The binder covers a surface of a Bacillaceae thioredoxin family protein where a largely hydrophobic loop is flanked by a short helix and a strand rich in charged residues. The binder itself is a 63-residue miniprotein with three helices.

Target sequence: MEPLLVHSLDELETFLASHETKAIYISQENCSVCHALWPQVHPLFEQASIPLAKVDATQVKEIAGKFLVFTVPTIIVLKGDREEIRESRFIQVAKLAEDLRRLSK

Starting binder: QSPEEFEEEMAEIAKKDRDKEALIKKAEEFKKYLEEHMENEDDEQQIEFIDEQVKILEEELDQ

Predicted complex (target, then binder):
């Protein structure tokens, strides 16, 4: 399983423009919770066939203004420009899986 | 107010209102909570992240 790793605004915007339904996982290297949660979340998006990009908030500073993110990890699922799901820090994996299933139907 | 409640309130403002001033105020309240209840390096890193995001947004509001 090979997630897309995003290191710049240009890469982020290319990813977002390439997919109608897609997700971003906003993280940074010194976030232990982010690293622990990632292997629980990534398979859910693969199973749902929703493209997922891992965004390094330290490198993509524009995340603050573009998505109004104040904590990590943050997961945002979009259809077009509309946010369908937003979960931050204390992400309940079972609830996320259920929400992704509903979104796919 | 619990940590989960702070996160939920910020997410709702970001998703529905996108009121940057309200978000900054709530994020600063959460930072103060973390400072008062700091238990580990993850809390310290989160405080630093909030500070950086608030700084970026405040600069955007000044433009």

All structures and binding outcomes here are computed, not measured, with a structure prediction model scoring each variant's interface. Each round alters the baseline, meaning the best design so far, and is compared with it.

## Round 1: Q45M

What does Q45M, in the binder's third helix, do to predicted binding?

Result: Computed binding goes up, and Q45M enters the baseline. Gln45 lay against the target's Asn30 and hydrogen-bonded to its backbone, whereas Met45 rests on the target's Cys31 and Val72. The binder's Asp42 also gains a salt bridge to target Arg89. A flexible, nonpolar side chain probably suits the cysteine and valine well enough to outweigh the lost hydrogen bond.

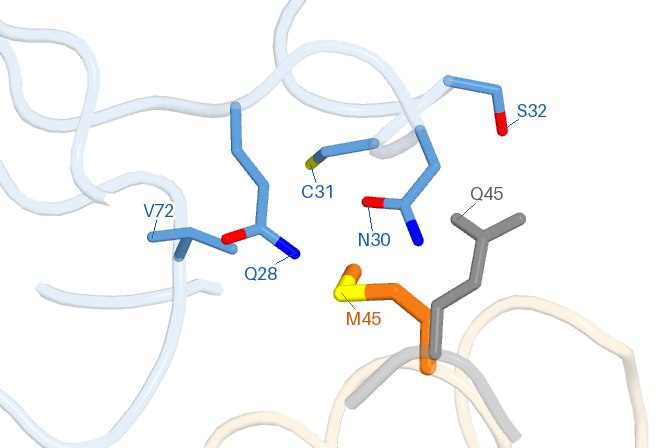
Q45M, with the old side chain in gray, the new one in orange, and target residues including Asn30, Cys31 and Val72 in blue. Each close-up shows one of several predicted models, with close polar atoms joined by dashes; only those that persist from model to model count as bonds in the text.

## Round 2: M45N

How does a short amide fare at the same position, with M45N?

Result: The variant is predicted to bind worse, so Met45 stays. Asn45 leaves the target's Cys31 and Val72 and returns to Asn30, as glutamine did, while binder Asp42 trades target Arg89 for Ser32. Both amides thus trail methionine, which supports a preference for nonpolar contact here.

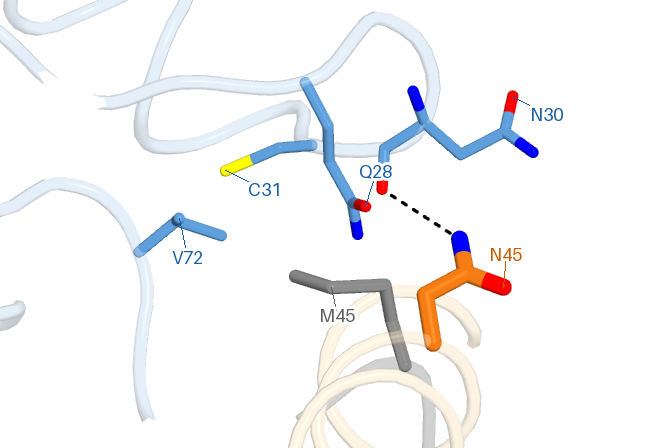
M45N beside the target's Asn30, Cys31 and Val72.

## Round 3: E7M and Q53L

What happens when E7M in the first helix accompanies Q53L in the third?

Result: The pair is inferior by the score and is dropped. Met7 reaches the target's Phe70 but lacks the hydrogen bond from Glu7 to target Thr71. Leu53 still touches Phe70, but loses the target's Ala64 and a hydrogen bond to its Val69 backbone. Either polar loss could matter, and this round cannot separate them.

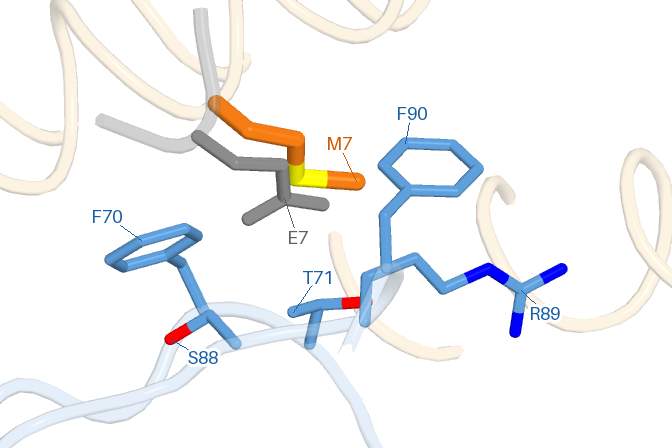
E7M among the target's Phe70, Thr71, Arg89 and Phe90.

## Round 4: E7Y

What is the effect of E7Y alone?

Result: Computed binding falls sharply, and Glu7 is retained. Tyr7 still meets the target's Thr71, Arg89 and Phe90, but loses the Thr71 hydrogen bond and the contact with Ser88. Binder Pro3 also leaves Phe90, and binder Asp43 loses its salt bridge to Arg89, suggesting that the ring unsettles its surroundings.

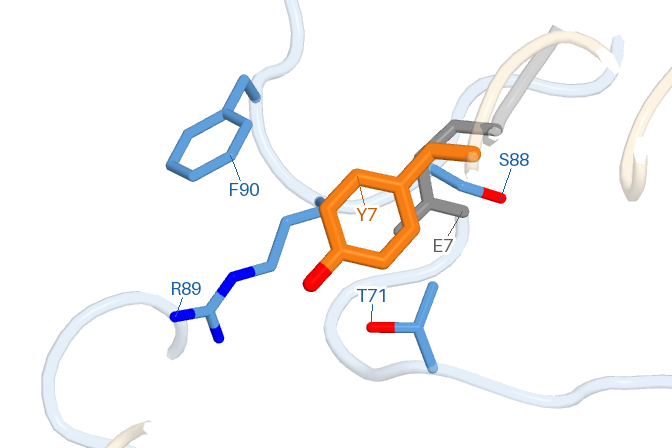
E7Y with the target's Thr71, Ser88, Arg89 and Phe90.

## Round 5: D43L

How does the design respond to D43L, near the start of the third helix?

Result: It is predicted to bind far worse, so the baseline stands. Asp43 forms a salt bridge with the target's Arg89, which Leu43 hardly reaches. Leucine has a similar branched shape but no charge, so the missing charge pair is the likely cause.

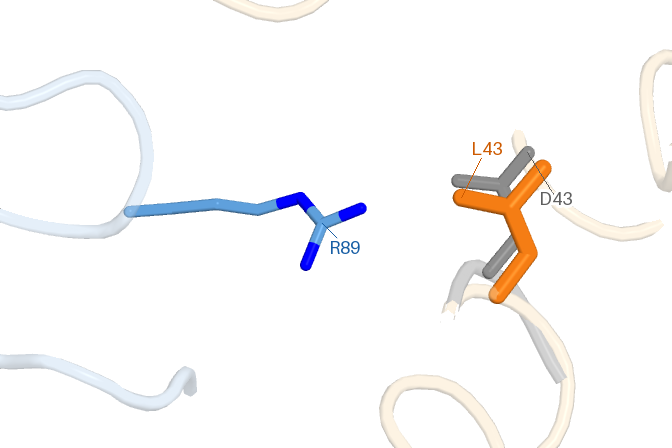
D43L and the target's Arg89.

## Round 6: K15M

Which way does K15M, in the first helix, move the prediction?

Result: The variant is superior by the score and becomes the baseline. Lys15 touched the target's Glu83 and Glu84, hydrogen-bonding to the latter's backbone. Met15 gives up that bond but extends its contacts along the target strand to Ile85 and Arg86. Even charged residues have nonpolar stretches, and methionine plausibly fits against them.

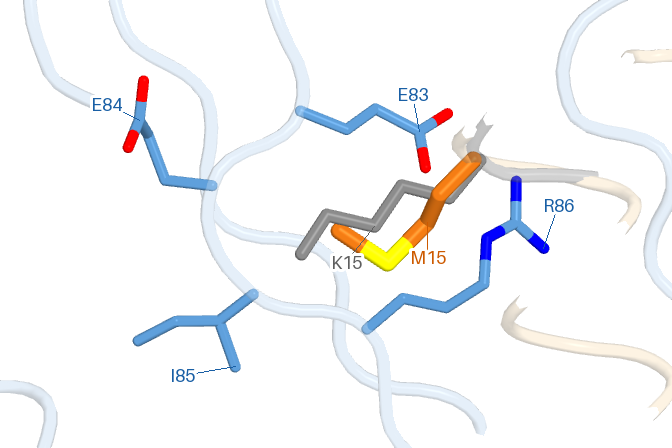
K15M alongside the target's Glu83, Glu84, Ile85 and Arg86.

## Round 7: Q53N

What follows from Q53N, which shortens the side chain by one carbon?

Result: Computed binding goes down, and Gln53 remains. Asn53 preserves the contact with target Ala64 and the hydrogen bond to the target's Val69 backbone, but no longer touches its Phe70. Glutamine's length apparently lets it bond and pack at once.

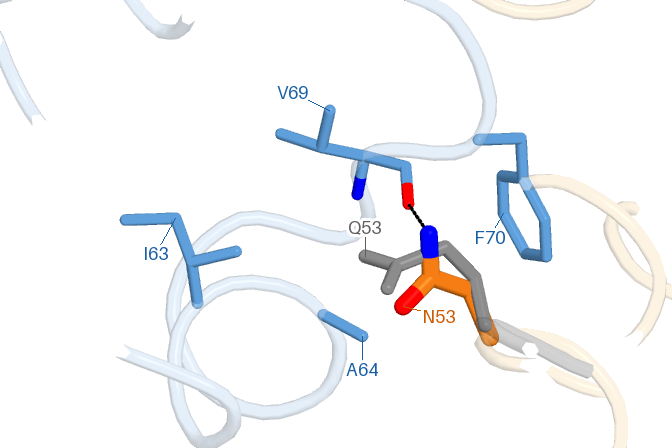
Q53N near the target's Ala64, Val69 and Phe70.

## Round 8: F49W and I56F

How do two larger side chains in the third helix, F49W and I56F, perform together?

Result: They are far inferior by the score, and neither is kept. Trp49 retains the partners of Phe49, adding target Ile63 and a hydrogen bond to target Gln28. Phe56 shifts from the target's Lys61 and Ala64 to its Glu62 and Gly65, and binder Asp42 loses its bridge to target Arg89. The extra bulk may displace the helix, though neither change can be blamed alone.

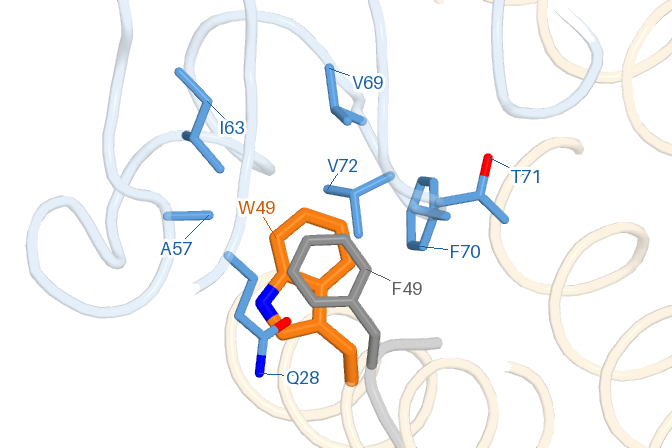
F49W with target residues including Gln28, Ile63, Val69 and Phe70.

## Round 9: A27W

What does A27W do in the second helix?

Result: Predicted binding drops steeply, so Ala27 stays. Alanine sits against the target's Phe70, and tryptophan adds the neighboring Val69. However, binder Glu7 loses target Thr71, hydrogen bond included, along with target Ser88. The large ring may push the first helix out of position.

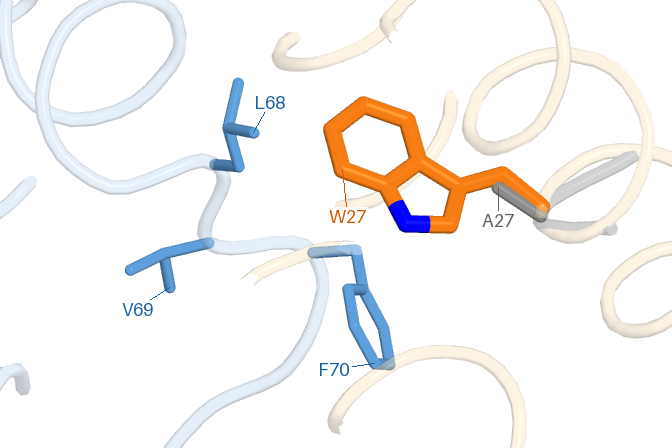
A27W next to the target's Leu68, Val69 and Phe70.

## Round 10: K20L

How does K20L, also in the second helix, compare with the baseline?

Result: It is predicted to bind worse and is set aside. Both side chains contact the target's Leu68, but with leucine the binder's Arg18 loses its salt bridge to target Glu83. That indirect loss may explain the decline.

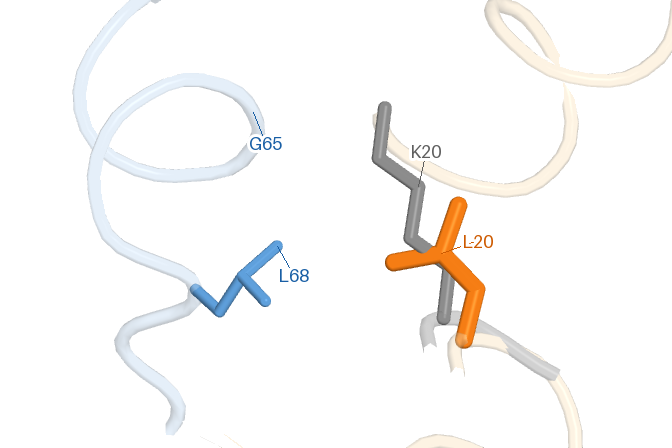
K20L with the target's Gly65 and Leu68.

## Round 11: I56Y

What comes of placing an aromatic ring in the third helix with I56Y?

Result: Computed binding declines, leaving Ile56 in place. Tyr56 touches the target's Lys61 and Ala64, as isoleucine does, but binder Glu52 loses its salt bridge to Lys61 and binder Gln46 parts from target Thr71. The ring seems to disturb other contacts without finding a new partner.

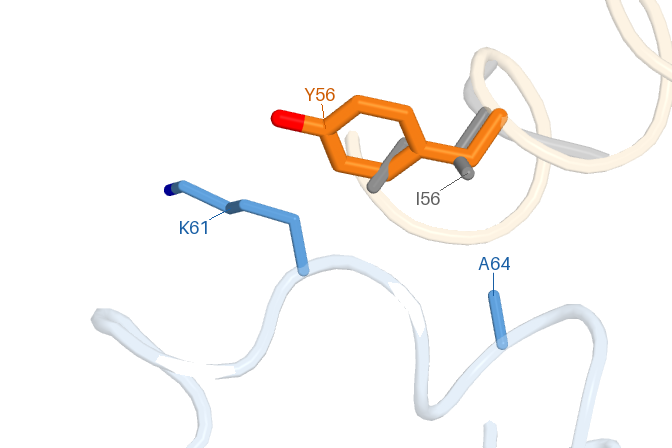
I56Y beside the target's Lys61 and Ala64.

## Round 12: Q46M

Does Q46M, next to the binder's Met45, raise or lower the score?

Result: The variant is inferior by the score, and Gln46 is kept. Met46 still lies against the target's Thr71, Val72 and Arg89, but lacks glutamine's hydrogen bond to the Val72 backbone. Binder Asp42 also loses its bridge to Arg89. Packing alone probably cannot replace the amide here.

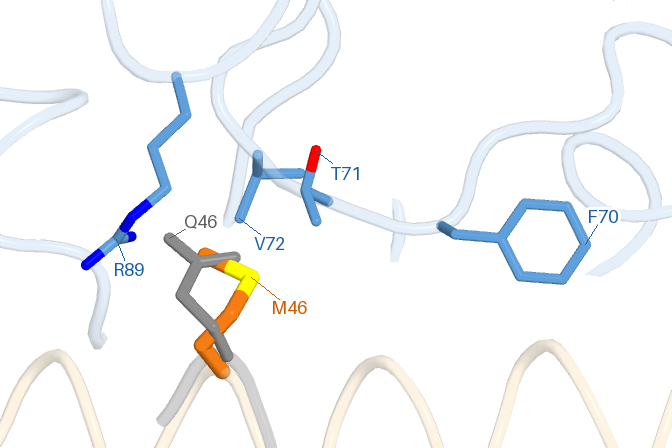
Q46M among the target's Thr71, Val72 and Arg89.

## Round 13: K20Y and L34Y

What do two tyrosines in the second helix, K20Y and L34Y, bring?

Result: Computed binding goes down a long way, and both are discarded. Tyr20 keeps target Leu68, while Tyr34 hydrogen-bonds to target Arg89, which Leu34 only grazes. As with K20L, the bridge from binder Arg18 to target Glu83 disappears. The contacts do not explain the size of the fall or show which change drives it.

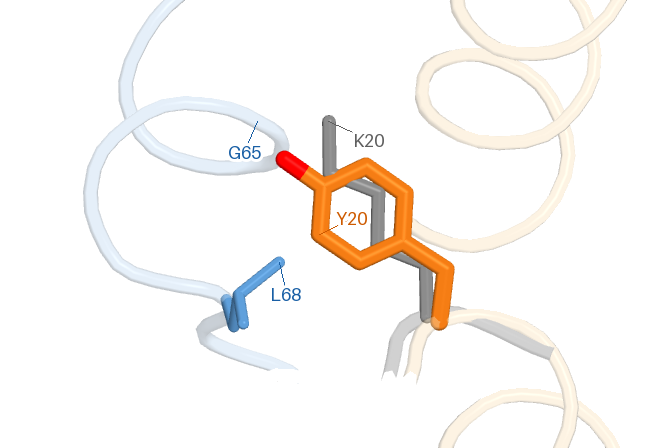
K20Y near the target's Gly65 and Leu68.

## Round 14: M15W

How does a bulkier hydrophobic residue fare in the first helix, with M15W?

Result: The design is predicted to bind much worse, so Met15 stays. Trp15 hydrogen-bonds to the target's Glu83 backbone but abandons its Ile85 and Arg86. Binder Ala14 also leaves Arg86, and binder Asp42 loses its bridge to target Arg89. Methionine's advantage therefore seems to depend on its slim, flexible shape.

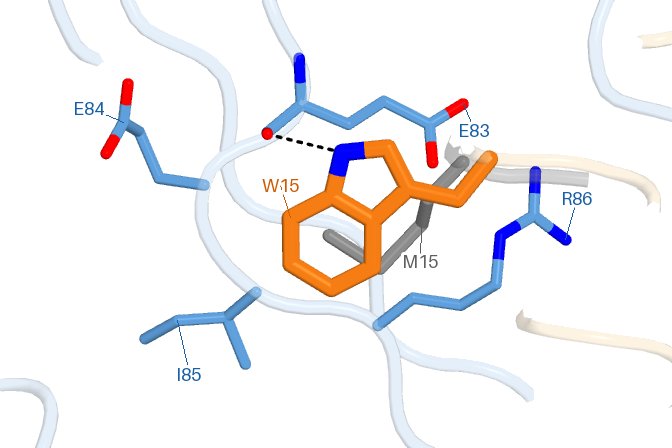
M15W with the target's Glu83, Glu84, Ile85 and Arg86.

## Round 15: A14W

What happens one position earlier, with A14W?

Result: This change is far inferior by the score and is not kept. Ala14 touches the target's Arg86, and Trp14 adds target Leu68 and a hydrogen bond to target Glu83. Meanwhile, binder Met15 loses the target's Glu83 and Ile85, and binder Arg18 loses its hydrogen bond to the target's Lys66 backbone. Tryptophan appears to gain contacts at its neighbors' expense.

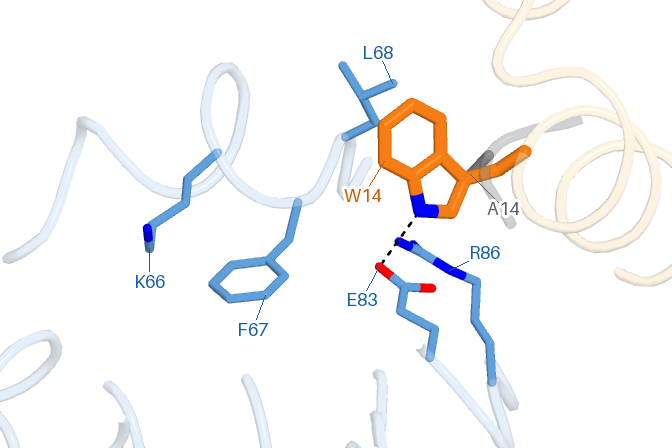
A14W amid the target's Lys66, Leu68, Glu83 and Arg86.

## Round 16: A11D and F30Y

What is the combined effect of A11D in the first helix and F30Y in the second?

Result: Computed binding rises, and both changes join the baseline. Asp11 keeps alanine's contact with target Arg86, adds target Glu87, and hydrogen-bonds to the backbone and side chain of target Ser88. Tyr30 exchanges phenylalanine's contact with target Thr71 for a hydrogen bond to target Arg89. Both plausibly suit this polar region, but their separate contributions are unknown.

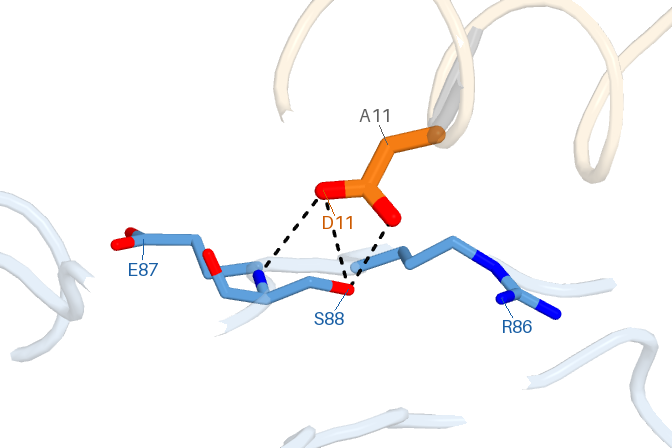
A11D alongside the target's Arg86, Glu87 and Ser88.

## The resulting design

The best design carries A11D, K15M, F30Y and Q45M. It is predicted to bind far better than the starting binder, and its interface is modelled with confidence.

Final sequence: QSPEEFEEEMDEIAMKDRDKEALIKKAEEYKKYLEEHMENEDDEMQIEFIDEQVKILEEELDQ

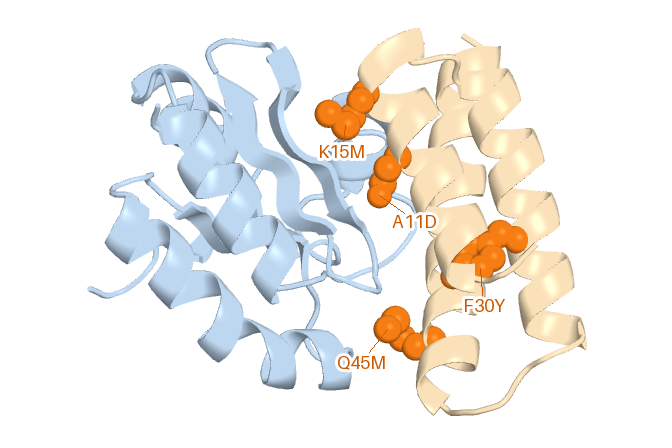
The whole final complex, with the target in pale blue, the binder in pale orange, and side chains that differ from the start as orange spheres.

## What this target wants

In the predicted complex, the target loop from Leu68 to Val72 is covered by the binder's nonpolar Leu23, Ala27, Phe49, Ile50, Val54 and Leu57. Around that core, the predictions favor flexible methionines at binder positions 15 and 45. They also favor glutamines at 46 and 53 to bond with the loop's backbone, Glu7 to bond with target Thr71, and Asp43 to pair with target Arg89. The binder's polar Asp11 and Tyr30 are favored as a pair, and its Lys20 and Ile56 outscore the replacements tried.

The predictions disfavor removing those polar anchors, and they disfavor large rings at binder positions 7, 14, 15, 27 and 56. Such rings sometimes add contacts of their own, but each comes with losses elsewhere in the modelled interface.